# Reading the interface between a minibinder and tick janus-B

The starting design was a 66-residue minibinder that laid two helices against the sex-regulated protein janus-B of ticks (Ixodoidea). All structures and effects on binding described here were computed, not measured.

Target: MCSVTAALNNIADVNLEVGRSRYVLIKAYEKEDEDSYKYIVRGSVLAANHTEVYDKEQAALKAAGLESECVGGGYIIHLPDTKELKVYGNSQTYGKADHAKATEILKKQYPTYSSITWSNDVIV

Starting binder: QSAAAYAGMTRAERLRQLDIEVNALLDRAEPIMLKRAAELYAGGKPMSVDDLLRMLKEVVQELKNQ

A model of the two together, with the target as the first chain:
Amino acid sequence: MCSVTAALNNIADVNLEVGRSRYVLIKAYEKEDEDSYKYIVRGSVLAANHTEVYDKEQAALKAAGLESECVGGGYIIHLPDTKELKVYGNSQTYGKADHAKATEILKKQYPTYSSITWSNDVIV
Amino acid sequence: QSAAAYAGMTRAERLRQLDIEVNALLDRAEPIMLKRAAELYAGGKPMSVDDLLRMLKEVVQELKNQ
């Protein structure tokens, strides 16, 4: 019997590049117990669309024995030189993520950052 | 792009086309935004994520108005 928390504990809460990324908010959960889950943030500067970001991460999660659901997307500007993050926008494919939830995850990952905020403003 | 161009497309096809258009607009806007940010930085003003987002929104709107 797979431990309810082991696979979830082994995946990173945040994987995010420097610069402006397309990001997805993902609910990752155990195959046999959907009540065992967490939300994770994944962002990529080079991805051409949000589907590329999620498909890569879904494959990695499946390889780790986990199921997942993309619960929305957007963009993140990540400036580590000034210790700032800004979460905004939407994904045409997956809809707008709960940016407040993504921001809470980011704050835990980057506790020394001076600014981690979000906006619901529509860019395009 | 005219409403006739969307006639006969599935919902999935329409969403893909909109995603292509959105990404193309952002691809055009980003280098313009970065150039403006670099000019402000050269003038001594610190660059912030809020400044970058505001500039991106301005450039996107300008491109849409052309």
């Amino acid at each position: 019997m797979c431990s309810v928390t082991a696979a979830l504990n082994n995946i990173a809460d945040v994987n995010l590049e420097v610069g402006r990324s397309r990001y997805v908010l993902i609910k990752a959960y155990e195959k046999e117990d959907e009540d065992s889950y967490k939300y994770i943030v994944r962002g990529s500067v080079l991805a051409a669309n949000h589907t590329e970001v999620y498909d890569k991460e879904q494959a990695a999660l499946k390889a780790a024995g986990l199921e997942s659901e993309c619960v929305g997307g957007g963009y993140i500007i990540h400036l580590p030189d000034t210790k700032e993050l800004k979460v905004y926008g939407n994904s045409q494919t997956y809809g707008k993520a709960d940016h407040a939830k993504a921001t809470e995850i980011l704050k835990k990952q980057y506790p020394t950052y001076s600014s981690i905020t979000w906006s619901n403003d529509v860019i395009v | 792009q005219s409403a006739a161009a969307y006639a006969g497309m599935t919902r999935a096809e329409r969403l893909r086309q909109l995603d292509i258009e959105v990404n193309a607009l952002l691809d055009r806007a980003e280098p313009i935004m970065l150039k403006r940010a670099a000019e402000l930085y050269a003038g001594g003003k610190p660059m912030s994520v809020d400044d970058l987002l505001r500039m991106l929104k301005e450039v996107v709107q300008e491109l849409k108005n052309q």

Helix 1 ran past target Q92, R22 and Y75, and its E30 formed a salt bridge with target R20. Helix 2 covered a hydrophobic stretch made of target I77, L79, Y88, I123 and V124. At its edges, binder D50 and K57 paired with target K86 and D121, respectively.

Each variant was made from, and compared with, the best design up to that point, called the incumbent. Changes always refer to binder residues.

## Both helices, from the Q92 loop to the hydrophobic stretch

I20E/L52Y increased predicted affinity and became the incumbent. Binder I20 had lacked a steady partner, whereas E20 reached target Q92, and Y52 kept the leucine's contacts with target I77 and L79. The pose shifted too, giving binder N23 a hydrogen bond to target R20. Glutamate may suit the polar loop better than isoleucine, but neither change was tested alone.

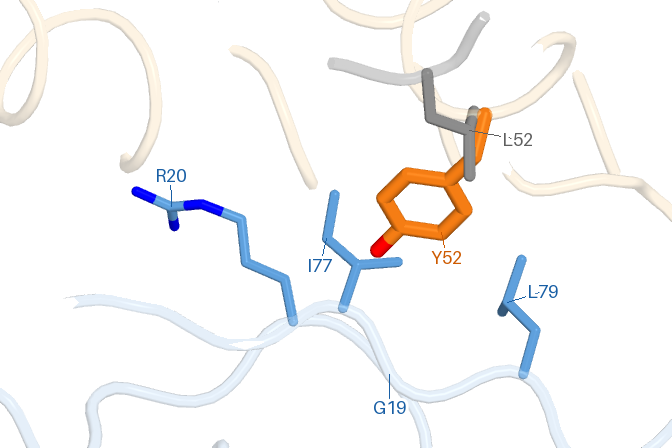
L52Y beside target G19, R20, I77 and L79, with the old side chain gray, the new one orange and target residues blue. Throughout, dashed lines are the polar contacts of just the one model drawn; only those that persist from model to model count as bonds in the text.

E20Q/E30P was predicted to bind worse. Binder E20 had rested against target Q92 and E30 had paired with target R20, but the variant could not be placed reliably. Proline removes that charge and lacks the backbone NH a helix uses, making it the likelier cause.

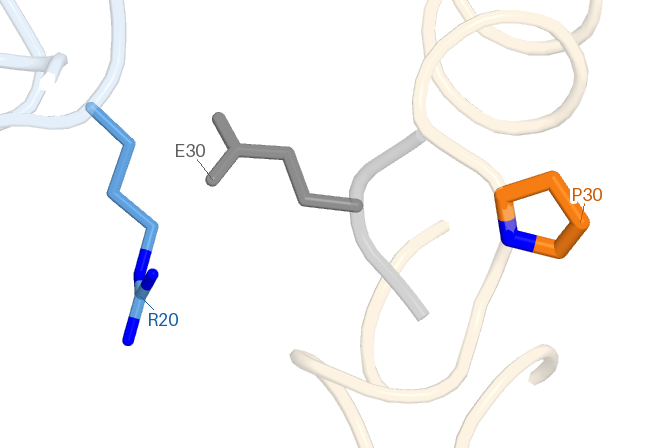
E30P near target R20, with the variant laid onto the earlier design's pose.

With E20Q/L26F, predicted affinity was about unchanged, and the incumbent stayed. Q20 still met target Q92, while F26 kept the leucine's contact with target R20 and added I123. Binder L53 meanwhile lost I123, so the larger ring may simply have traded one contact for another.

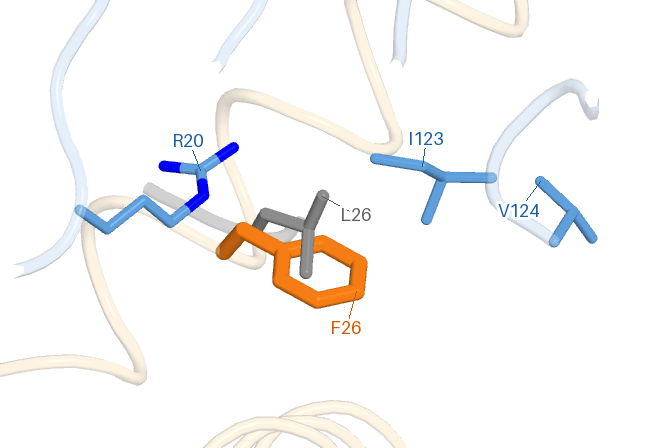
L26F among target R20, I123 and V124.

D27I/L56K was expected to be a far weaker binder, and no dependable pose emerged. Binder D27 had formed salt bridges with target R20 and R22, which isoleucine cannot do. L56 had grazed target R20, so lysine there could bring like charges together. Either change could explain the loss.

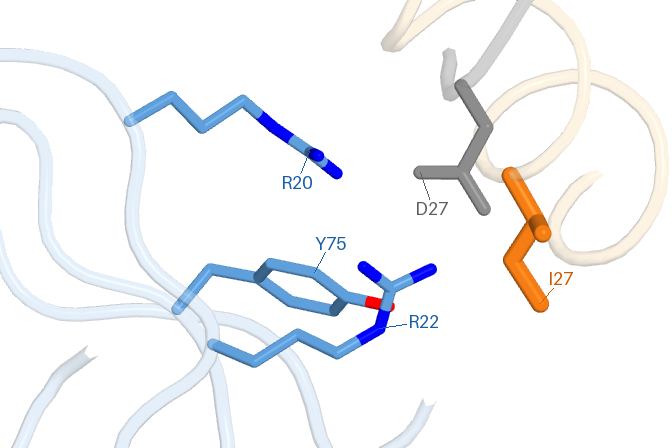
D27I beside target R20, R22 and Y75.

Predicted affinity decreased with E20R/K57M. The new arginine stayed against target Q92 and added a hydrogen bond to it, but M57 held none of the lysine's contacts with target I123 and V124. Binder L53 also came off I123. A looser helix 2 may have outweighed the new bond.

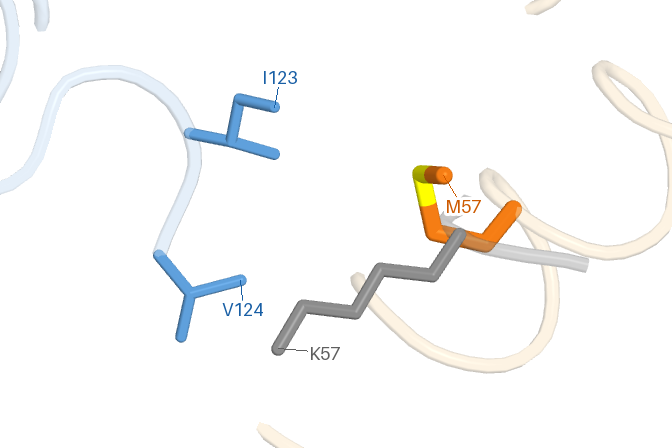
K57M near target I123 and V124.

D19N, on its own, was predicted to bind worse. Both side chains only brushed target N90, with the asparagine also grazing V122, and nearby hydrophobic contacts were reshuffled. These faint contacts explain little, though the similar shapes of the two residues suggest that the negative charge mattered.

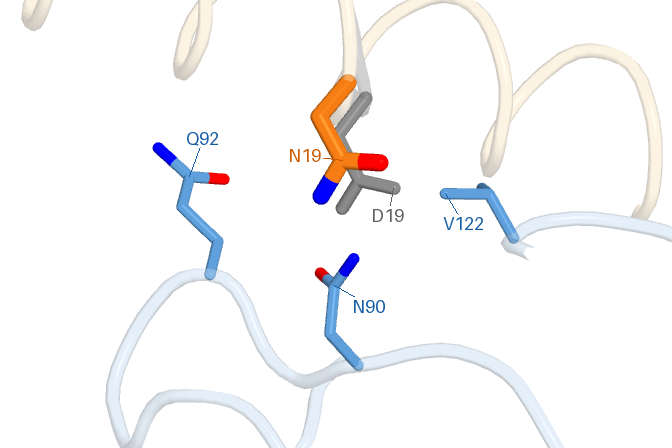
D19N near target N90, Q92 and V122, with the old binder laid onto the new pose.

L26P lowered predicted affinity. The leucine had leaned against target R20, and with proline the binder's placement became uncertain. Since phenylalanine had been tolerated here alongside E20Q, a distorted helix is a more plausible reason than a strict need for leucine.

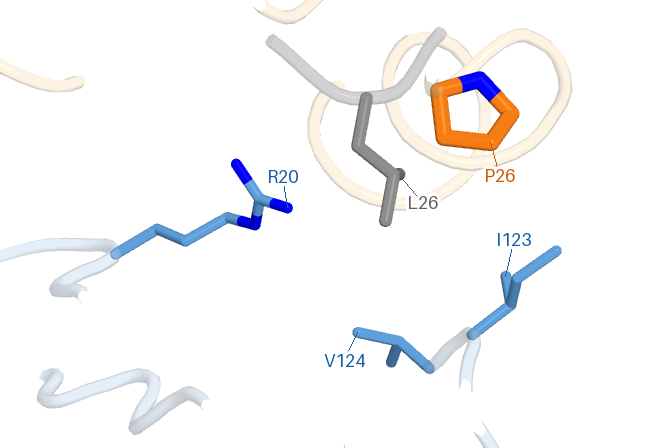
L26P with target R20, I123 and V124.

## The strand at E84 and the flanking contacts

V49A was expected to be a stronger binder and was carried forward. Alanine gave up the valine's contact with target L79 but kept the backbone hydrogen bond to target E84. The pose shifted, bringing binder L18 and D19 against target Q92, with D19 bonding to its backbone. A smaller side chain may have let the whole binder settle differently.

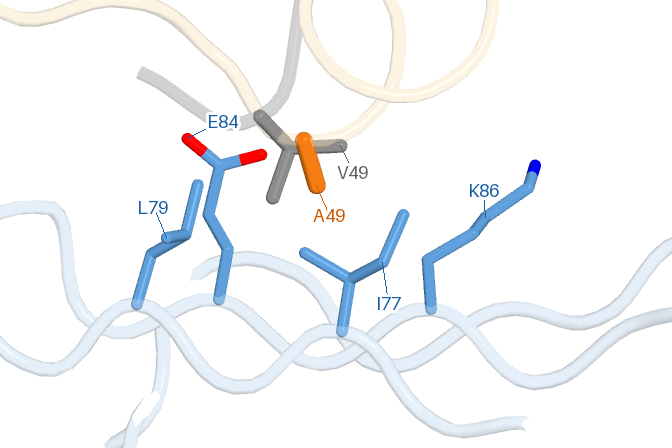
V49A beside target I77, L79, E84 and K86.

D27Q/D50A sharply decreased predicted affinity and left no trustworthy pose. Binder D27 had paired with target R20 and R22, and D50 with target K86. Neutralizing both probably removed an electrostatic anchor from each helix, though their shares of the loss cannot be separated.

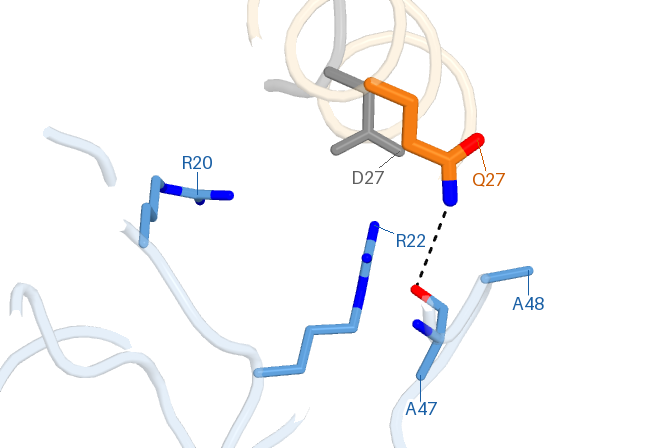
D27Q near target R20, R22, A47 and A48.

The L25F/P46K variant was predicted to bind worse. F25 sat more fully against target V124 than the leucine had, and K46 touched target T82 just as the proline did. The contacts do not account for the result, although losing proline might have loosened the binder's loop.

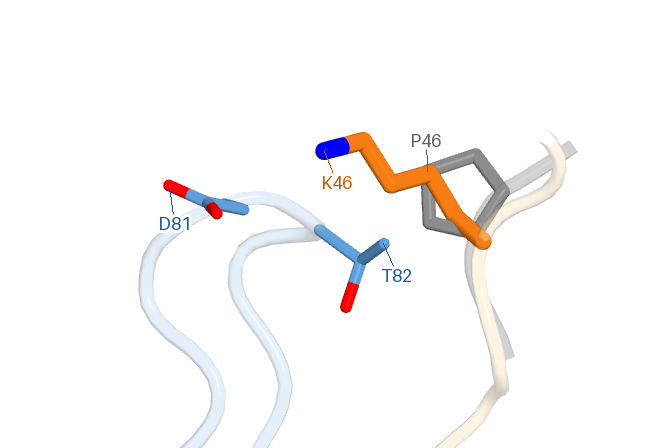
P46K beside target D81 and T82.

## The target's C-terminal tail and the N49 loop

R16K/L56A gave what was expected to be a weaker binder. Position 16 only skimmed the region of target T51 and T93 with either residue. L56 had rested on target I123, which alanine scarcely reached, and binder D19 lost its bond to the target Q92 backbone. Thinner hydrophobic cover on the tail is a reasonable explanation.

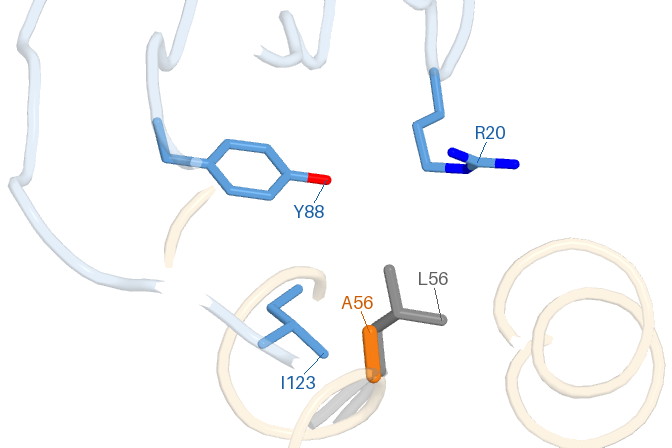
L56A with target R20, Y88 and I123.

For N23S/L26F, predicted affinity went down. Binder N23 had hydrogen-bonded to target R22, Y75 and the A48 backbone, and the shorter serine kept only Y75. F26 retained target I123 and V124 but lost Y75, while binder L56 and V60 slipped off the tail. Given the earlier tolerance of L26F, the reduced polar network looks more responsible, though the pose had since moved.

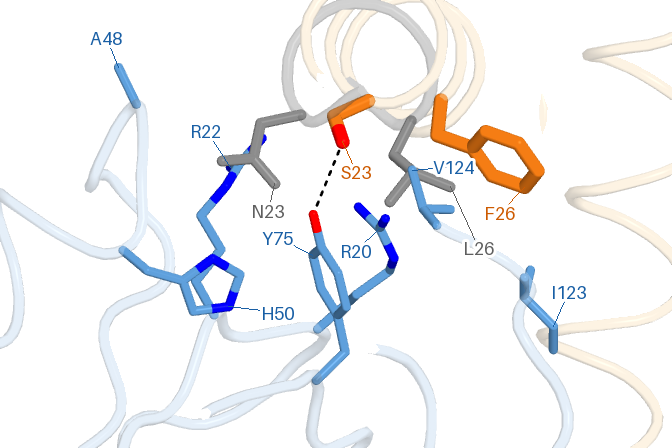
N23S/L26F among target R20, R22, A48, H50, Y75, I123 and V124.

E20Y was predicted to bind about as well as the incumbent and was not kept. The glutamate had by now been hydrogen-bonding to target N49, whereas tyrosine found no steady partner. That bond apparently contributed little overall, as is common when water can replace a polar contact.

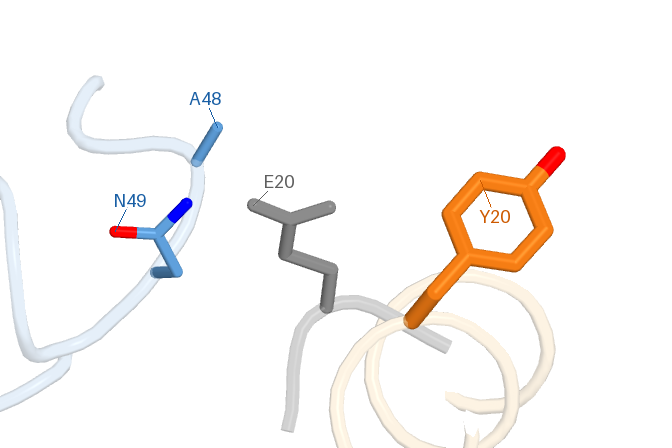
E20Y near target A48 and N49.

## Helix 1 along R22, H50 and T93

L18K/L34Y produced a large increase in predicted affinity and became the incumbent. K18 lay against target Q92 as the leucine had, and Y34 just reached target L79, where L34 had made no steady contact.

The larger differences were at unchanged positions. Binder D19 left target Q92 and formed a salt bridge with target R22, while binder L15 and R16 settled against target T93 and N49, respectively. The gain may therefore have come from reseating this part of helix 1, and it cannot be assigned to either change alone.

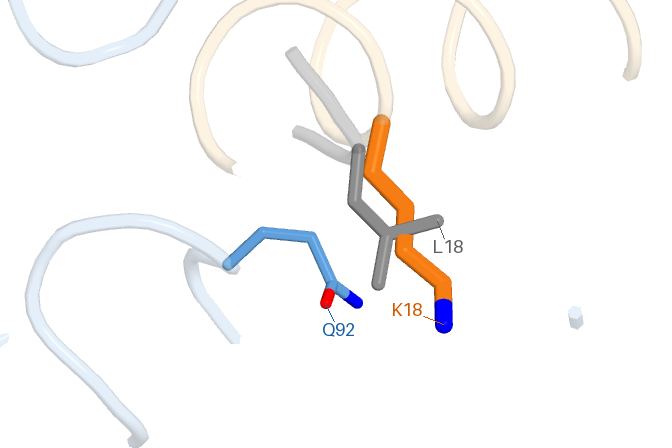
L18K beside target Q92.

R16P/D19T was predicted to bind far worse, with no reliable placement. Binder R16 had contacted target N49 and T51, while D19 had paired with target R22 and hydrogen-bonded to H50, including its backbone. Threonine cannot supply the charge, and proline a turn away probably disturbed the helix as well.

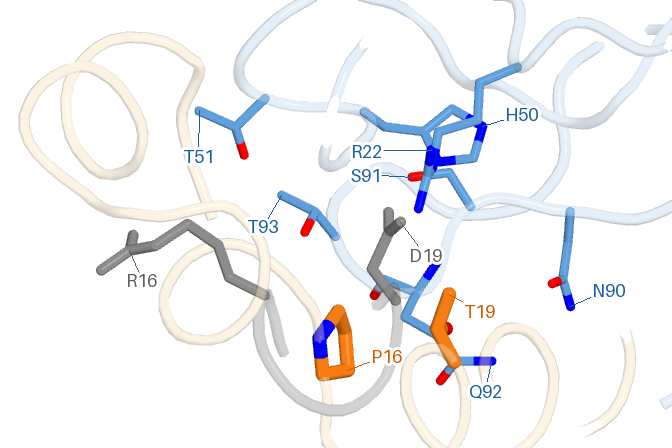
R16P/D19T laid onto the earlier design's pose, with target R22, H50, T51, N90, S91, Q92 and T93.

N23A/K64E reduced predicted affinity. Binder N23 had hydrogen-bonded to target R20 and lain against R22, whereas alanine only grazed target R22 and Y75. Position 64 hardly met target V124 before or after, so the lost asparagine is the more evident explanation, although the charge reversal could have contributed.

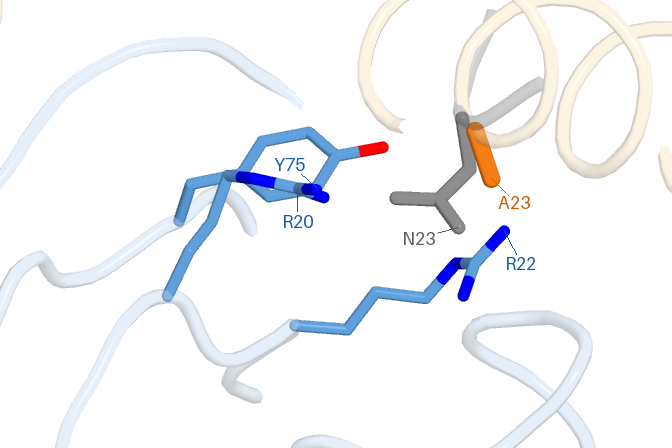
N23A near target R20, R22 and Y75.

A much weaker binder was expected from L15R/D19S, whose pose was unresolved. Binder L15 had rested on target T93, and D19 had engaged target R22, N49 and H50. Serine is shorter and uncharged, and an added arginine may be unwelcome near an already basic patch.

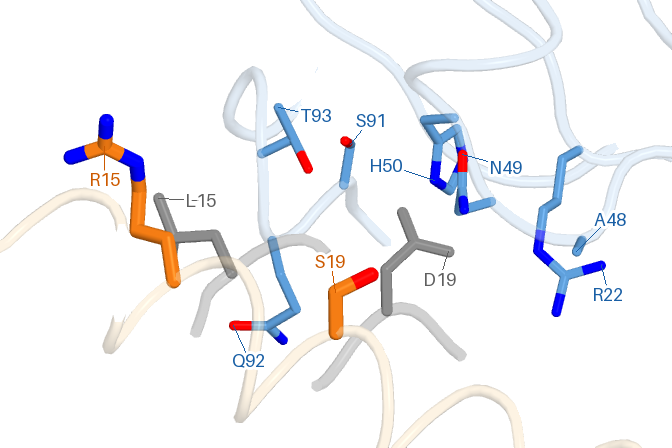
L15R/D19S with target R22, A48, N49, H50, S91, Q92 and T93.

Predicted affinity fell steeply with L15Q/K18N. Binder L15 and K18 had lain along target T93 and Q92, respectively, and the variant found no convincing pose even with D19 intact. Both replacements offer less nonpolar surface, and asparagine is a poorer helix former, so support for this segment may have been lost.

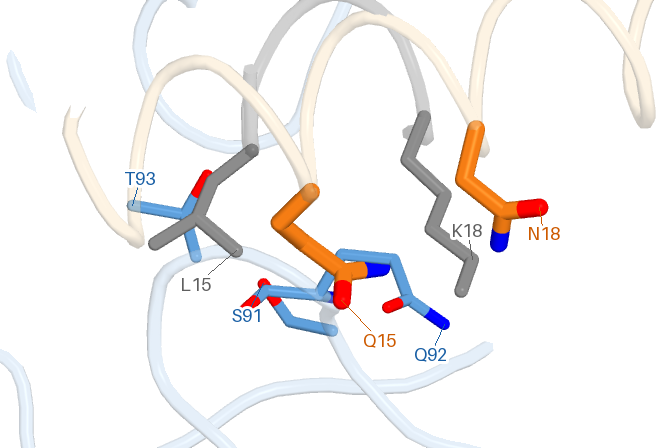
L15Q/K18N laid onto the earlier design's pose, beside target S91, Q92 and T93.

K18L/N23S was predicted to bind much worse. L18 still met target Q92, and S23 hydrogen-bonded to target R22 and Y75 in place of R20. Binder D19, however, gave up its salt bridge for bonds to the target's S91–T93 loop, while L15 lost target T93 and R16 lost target N49. This largely undid the earlier rearrangement with Y34 still present, which suggests that K18 helped maintain it, though N23S may share the blame.

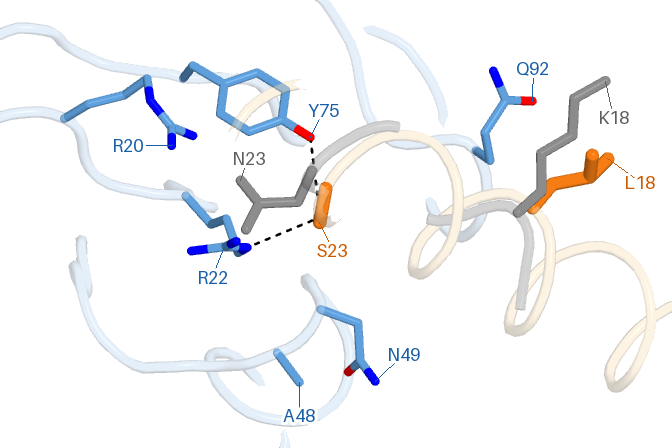
K18L/N23S among target R20, R22, A48, N49, Y75 and Q92.

## The interface as a whole

The best design carried L18K/I20E/L34Y/V49A/L52Y. It was predicted to bind far better than the starting design, and its interface was modelled with confidence.

Final binder: QSAAAYAGMTRAERLRQKDEEVNALLDRAEPIMYKRAAELYAGGKPMSADDYLRMLKEVVQELKNQ

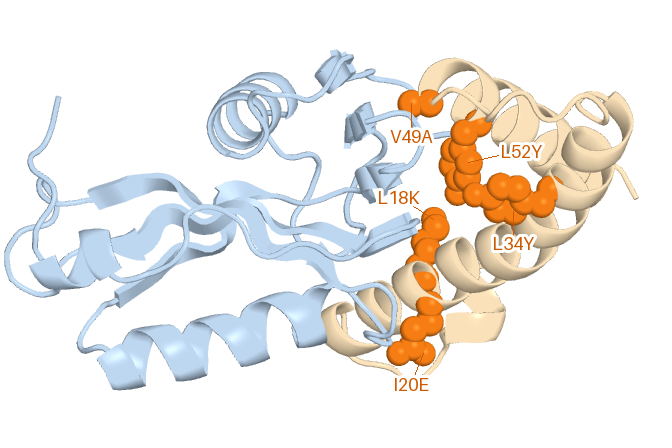
The final complex, with the target pale blue, the binder pale orange and side chains that differ from the start as orange spheres.

On helix 1, the predictions favor acidic side chains facing the target's arginines: D19 at target R22 and H50, and D27 and E30 at target R20. Between them, they favor asparagine at binder position 23 for hydrogen bonding. L15 and K18 suit the target's Q92–T93 loop, and a sizeable hydrophobic residue at binder position 26 reaches the tail. Binder position 20 appears permissive.

On helix 2, they favor a small residue at position 49, whose backbone bonds to target E84, and nonpolar surface at 52, 53, 56 and 60 over target I77, Y88, I123 and V124. Binder D50 and K57 flank that patch, pairing with target K86 and D121.

Much of this rests on paired changes, so the individual assignments are inferences. Overall, the predictions argue against prolines within helix 1, neutralizing the acids that face target R20, R22 and K86, shortening binder N23, replacing L15 with a polar residue, or putting a small or charged side chain at binder position 56.